The target is a DUF5069 domain-containing protein from Rubritalea.

Target sequence: MAENITFPRSSKDEIDELPYFLRMCHKIRLRAVGELHQDYHKNLGKVLDLYTCQLLKIEYASLVEAIVTQGLDDQGALDWAYENGVKPESPQKDWWCSFARNLGFRDHLSERLADRKKTAGLAHRNDICSFFDFMDAEEGR

Starting minibinder sequence: SDEEDERLKERLVRYARELVYEFLYEEGLTYEEAFDRVAAVLKELGASAFQIRRVMKAVRRILRELSGGEFPSFDEDFDLR

None of these binders was made or assayed, so every structure and binding effect is a prediction.

## Mutant 1: L80->E

In the binder's tail, L80 rested against the target's hydrophobic V47, L48, L103 and F131. With L80->E, predicted binding was essentially unchanged, and the starting design remained the current lead. The glutamate formed a salt bridge with target R116 and touched F131, F134 and M135, but lay near the like-charged E138. Gains and losses may have cancelled.

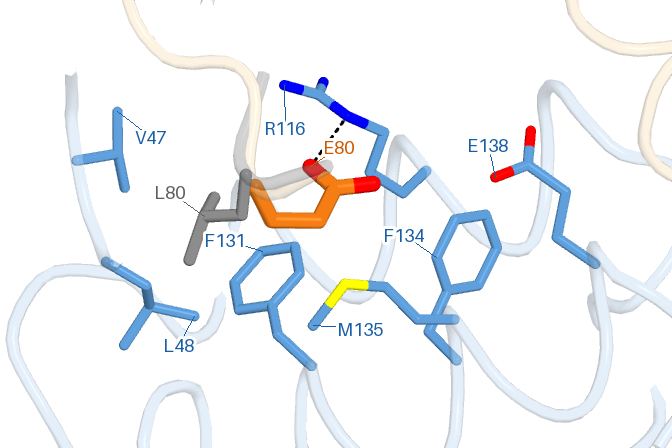
L80->E with target V47, R116, F131 and E138, showing the old side chain in gray, the new in orange and target residues in blue. In every panel, a dashed line is a polar contact in that particular model; the text follows the consensus of the predictions, so the two can differ.

## Mutant 2: I52->F

I52, on the binder's third helix, lay against target A120. I52->F was predicted to impair binding severely. No reliable complex emerged, perhaps because an aromatic ring was too bulky for this spot.

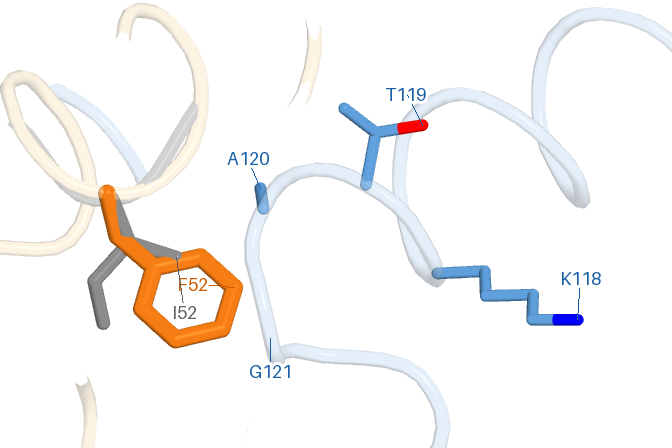
I52->F beside target T119, A120 and G121.

## Mutant 3: D36->N/R81->S

On the binder's second helix, D36 formed a salt bridge with target K118. The terminal R81 paired with target D39 and E138, touched Y40 and hydrogen-bonded through its backbone to R23 and K27. D36->N/R81->S was expected to be a weaker binder. Serine kept the backbone bonds and the Y40 contact, but both positions lost their salt bridges, and either loss could have been responsible.

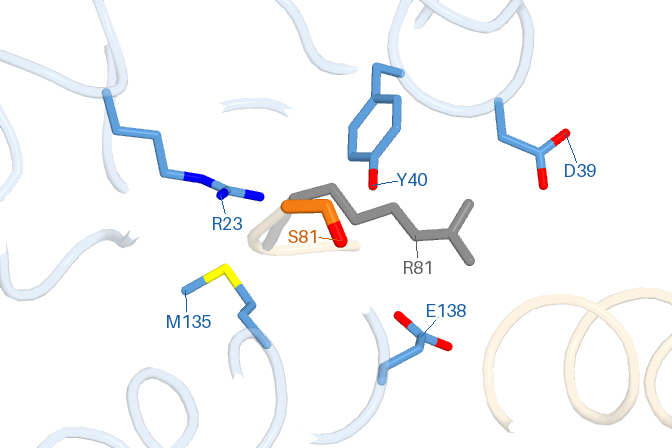
R81->S with target R23, D39, Y40 and E138.

## Mutant 4: D75->Q/R81->L

D75->Q/R81->L changed a tail aspartate that only grazed target R116, along with the salt-bridging terminal arginine. The predicted effect was negative. Q75 found no lasting partner, while L81 shifted toward target N43, V47, F131 and M135. These contacts apparently did not replace the arginine's charge pairs, although Q75 may also have contributed.

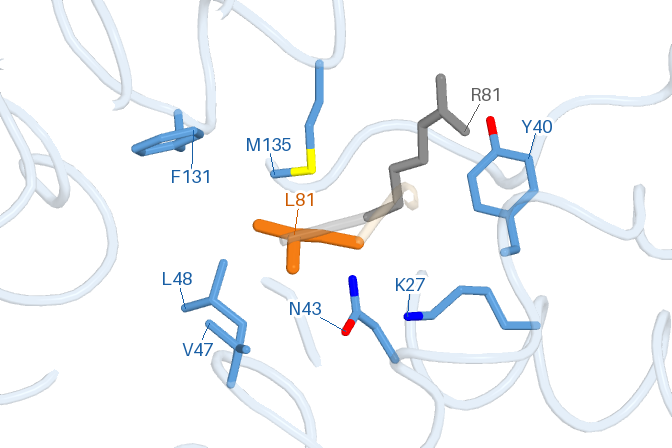
R81->L with target N43, V47, F131 and M135.

## Mutant 5: Q51->A

Q51, on the binder's third helix, hydrogen-bonded to target E3. Q51->A scored level with the current lead in the predictions and was not kept. Alanine made no persistent target contact, suggesting that the hydrogen bond was worth little.

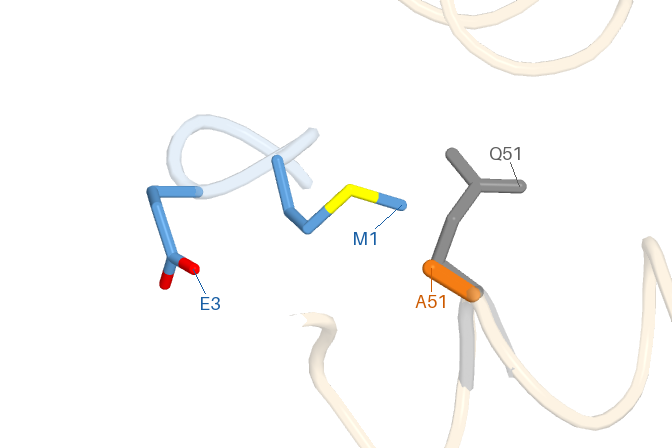
Q51->A near target M1 and E3.

## Mutant 6: F50->I/R81->F

The binder's F50, on the third helix, nestled among target I5, F7, H37, D39, Y40 and E138, while R81 paired with D39 and E138. F50->I/R81->F was expected to be a much weaker binder. It could not be placed reliably on the target. Losing the well-surrounded ring was a plausible cause, but so was losing the arginine.

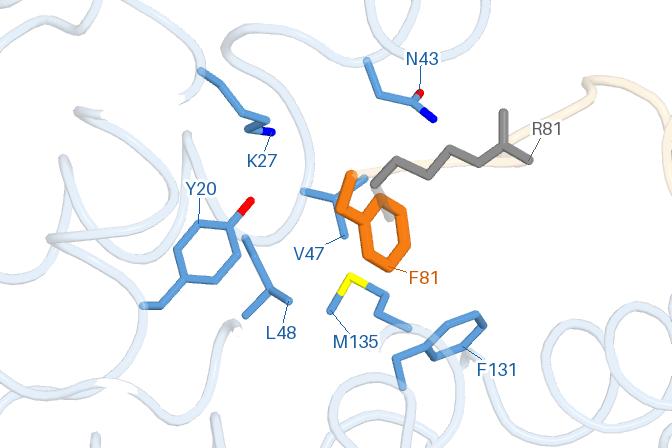
R81->F with target K27, V47, F131 and M135.

## Mutant 7: A49->R

A49, early in the binder's third helix, sat against target L122 and E138. The predicted effect of A49->R was strongly negative. No trustworthy binding mode was found. Although arginine could in principle pair with E138, there was probably no room for it.

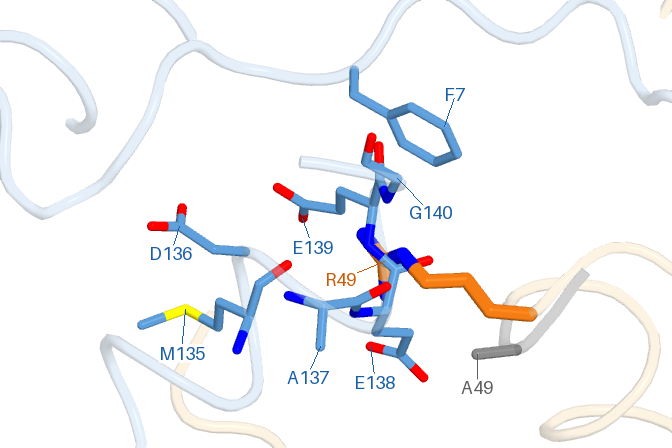
A49->R, overlaid on the earlier design's pose, with target A137, E138 and E139.

## Mutant 8: A49->V/D75->E

A49->V/D75->E enlarged both the alanine beside target L122 and E138 and the aspartate skimming R116. This mutant scored far below the current lead, and its modelled placement was uncertain. As with arginine, crowding at position 49 seemed likely, though valine was not tested alone.

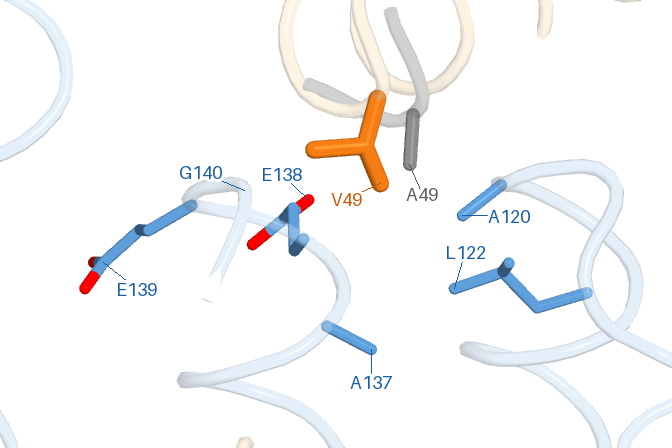
A49->V, overlaid on the earlier design's pose, with target A120, L122 and E138.

## Mutant 9: F78->W/L80->V

In the binder's tail, F78 leaned on target V47, L109 and R112, and its backbone hydrogen-bonded to R116. L80 touched target V47, L48, L103 and F131. F78->W/L80->V was predicted to improve binding and became the current lead.

W78 kept the same partners, and V80 lost only L103. Binder R81 exchanged its salt bridge to target D39 for a hydrogen bond to that residue's backbone. The larger ring may have covered the hydrophobic patch more fully, with valine making room, but neither substitution could be credited alone.

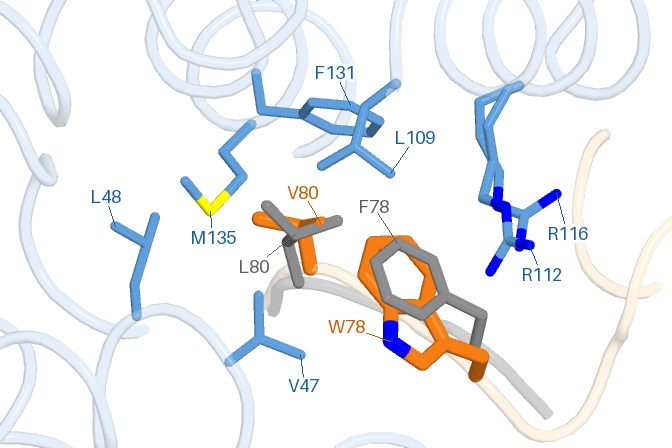
F78->W/L80->V with target V47, L48, L109, R112 and F131.

## Mutant 10: R53->N/M56->L

On the binder's third helix, R53 stretched along target R116, T119, A120 and F134 and formed a salt bridge with E138, while M56 touched T119. R53->N/M56->L was expected to be a weaker binder. N53 hydrogen-bonded to target T119 and E138, and L56 kept the T119 contact. However, the salt bridge disappeared, as did the target contacts of binder F35 and K43, which may have outweighed the new bonds.

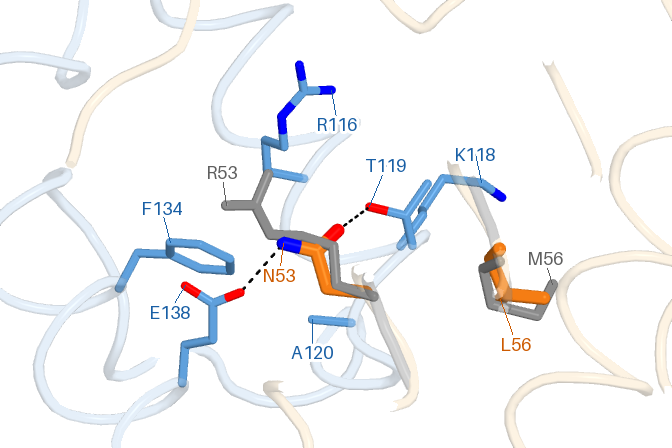
R53->N/M56->L with target R116, T119, F134 and E138.

## Mutant 11: S48->P

In the current lead, S48 brushed target M1 from the loop before the third helix. S48->P was predicted to impair binding. Proline made no stable target contact, but so small a loss hardly explained the result. Its rigid backbone may have suited the loop poorly.

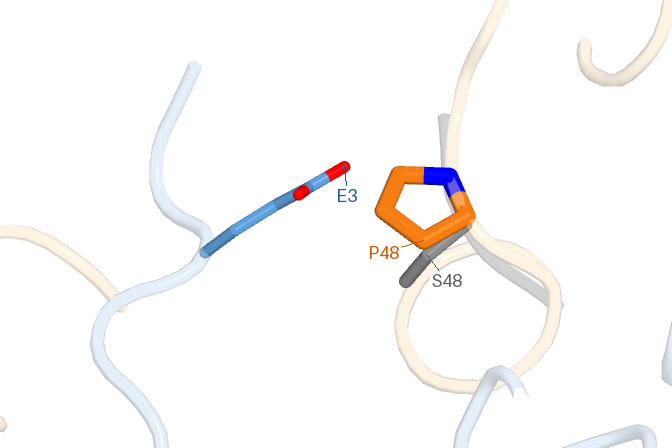
S48->P near target E3.

## Mutant 12: L8->W/F35->Y

L8, on the binder's first helix, touched target M1, and F35, on the second, rested on K118 and T119. L8->W/F35->Y scored below the current lead in predicted binding. W8 only skimmed target M1 and E3, while Y35 stayed against K118 and hydrogen-bonded to T119. The new bond seemingly did not make up for reduced packing.

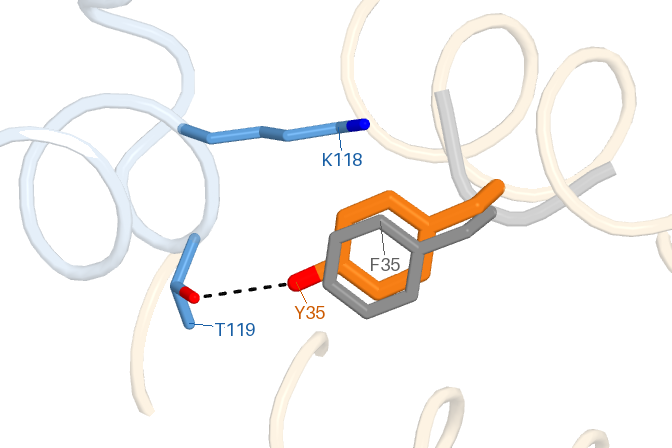
F35->Y with target K118 and T119.

## Mutant 13: L8->F/K43->R

L8->F/K43->R altered the leucine next to target M1 and a second-helix lysine that hydrogen-bonded to target H124. The predicted effect was neutral, and the current lead stayed. F8 moved to target A2, while R43 lay against H124 and bonded to the backbone of G121. These looked like even trades.

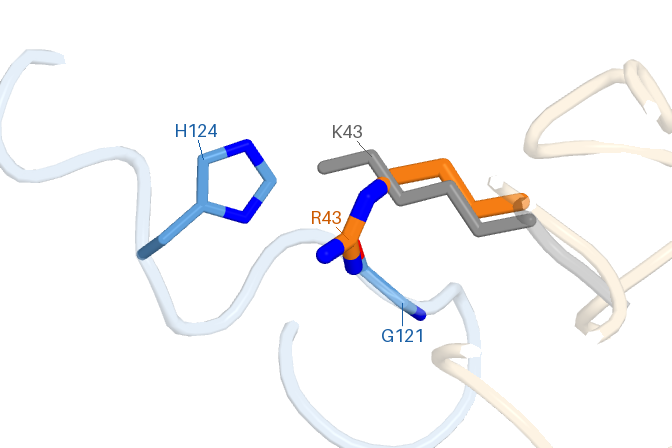
K43->R with target G121 and H124.

## Mutant 14: R60->W

R60, on the binder's third helix, formed a salt bridge with target D115 and a hydrogen bond with T119. R60->W was predicted to impair binding. Tryptophan held neither partner, and new salt bridges in the tail did not appear to compensate. This suggested a need for positive charge here.

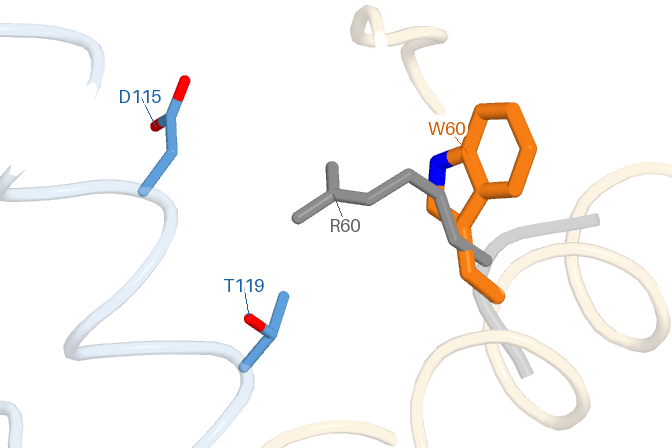
R60->W with target D115 and T119.

## Mutant 15: R60->K

R60->K replaced the same arginine, the partner of target D115 and T119. This mutant was expected to be a stronger binder and took over as the current lead. Lysine retained both polar interactions and also settled against T119, while binder E76 gained a salt bridge with target R116. The slimmer side chain probably fitted better while preserving the charge, despite lying near the positive R116.

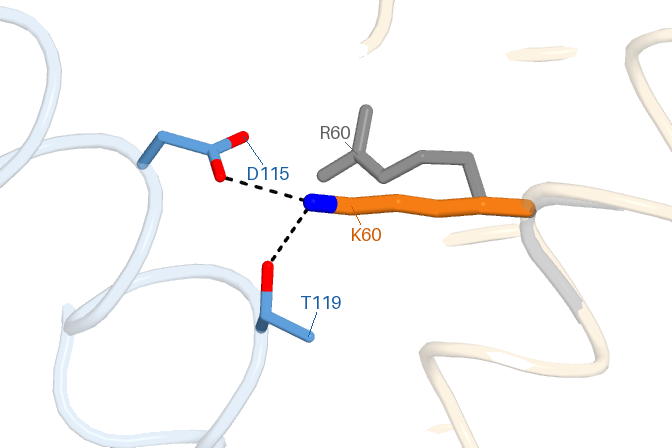
R60->K with target D115 and T119.

## Mutant 16: F35->K/R54->K

The binder's F35 covered target K118 and T119, and R54, on the third helix, formed a salt bridge with D39. The predicted effect of F35->K/R54->K was strongly negative. K35 paired with target D115, and K54 switched its salt bridge to E3. Binder K60 and R81 also lost hydrogen bonds. The new charge pairs were probably poor replacements for the aromatic packing and the D39 bridge.

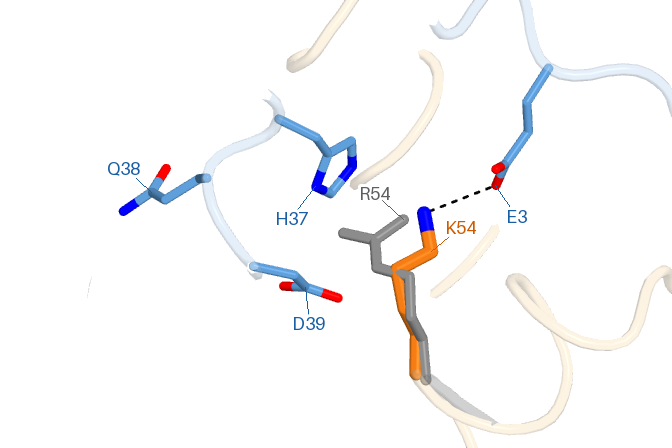
R54->K with target E3 and D39.

## Mutant 17: R53->W/R81->W

R53->W/R81->W replaced the two binder arginines that formed salt bridges with target E138. It scored far below the current lead in the predictions. W53 lay along target R116, T119 and A120, and W81 touched Y40, F134, M135 and E138. Neither could balance the charge on E138, a likely reason for the drop.

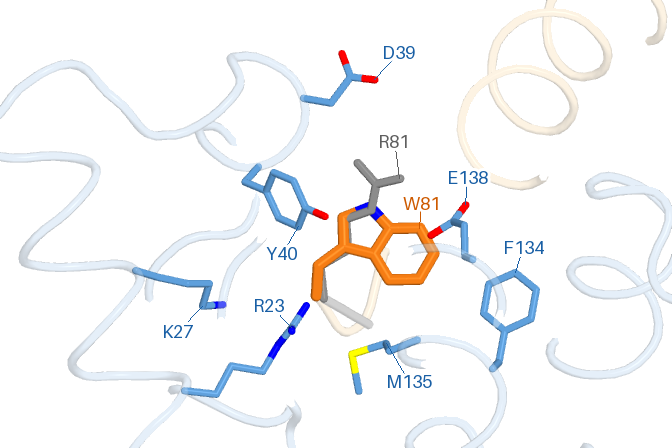
R81->W with target Y40, F134, M135 and E138.

## Mutant 18: D79->Q

In the current lead's tail, D79 formed a salt bridge with target R116 and a backbone hydrogen bond with N43. D79->Q was expected to be a weaker binder. Glutamine merely rested against N43, and losing both polar interactions probably loosened the tail.

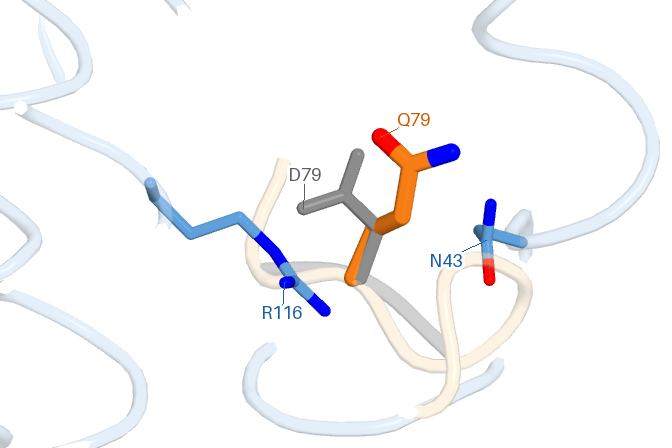
D79->Q with target N43 and R116.

## Mutant 19: A49->G

A49->G removed the binder methyl group that sat against target L122 and E138. It was predicted to impair binding. Glycine only grazed target A120 and E138, and binder R53 lost its packing against E138. Alanine thus seemed to fill a space too tight for larger residues, and it may also have steadied the helix.

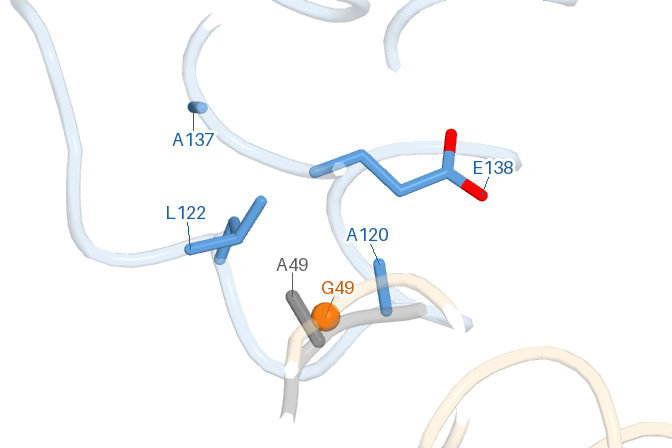
A49->G with target A120, L122 and E138.

## What the predictions favor

The best design was mutant 15, carrying R60->K/F78->W/L80->V. It was expected to be a much stronger binder than the starting design, and its interface was modelled with confidence.

Final sequence: SDEEDERLKERLVRYARELVYEFLYEEGLTYEEAFDRVAAVLKELGASAFQIRRVMKAVKRILRELSGGEFPSFDEDWDVR

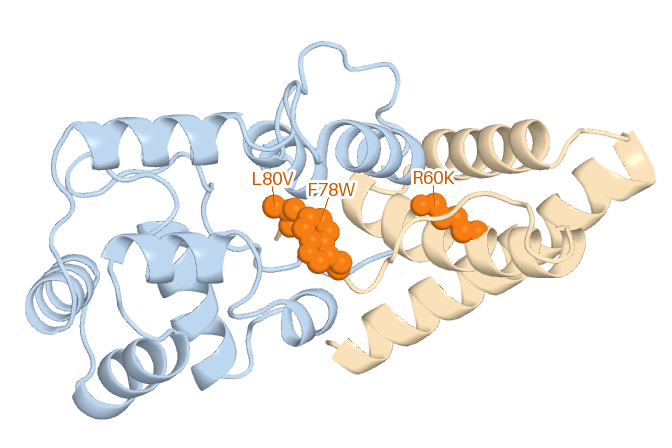
The final complex, with the target pale blue, the binder pale orange and side chains that differ from the start as orange spheres.

The binder's third helix and tail carried most of the modelled interface. On the helix, the predictions favor alanine at 49 and isoleucine over phenylalanine at 52, where space appears limited. They favor a positive charge at 60 facing target D115, with lysine ahead of arginine. In the tail, they favor W78 together with V80 on the hydrophobic patch around target V47, and aspartate at 79 to pair with target R116.

They also support keeping the binder's aromatic F35 and F50, its D36 opposite target K118, and its R53, R54 and R81 facing the acidic D39 and E138, although these were only changed in double mutants. Binder positions 51 and 80, and the pair 8 and 43, tolerated some change. The predictions argue against bulk or glycine at 49, proline at 48, and giving up salt bridges for uncharged contacts.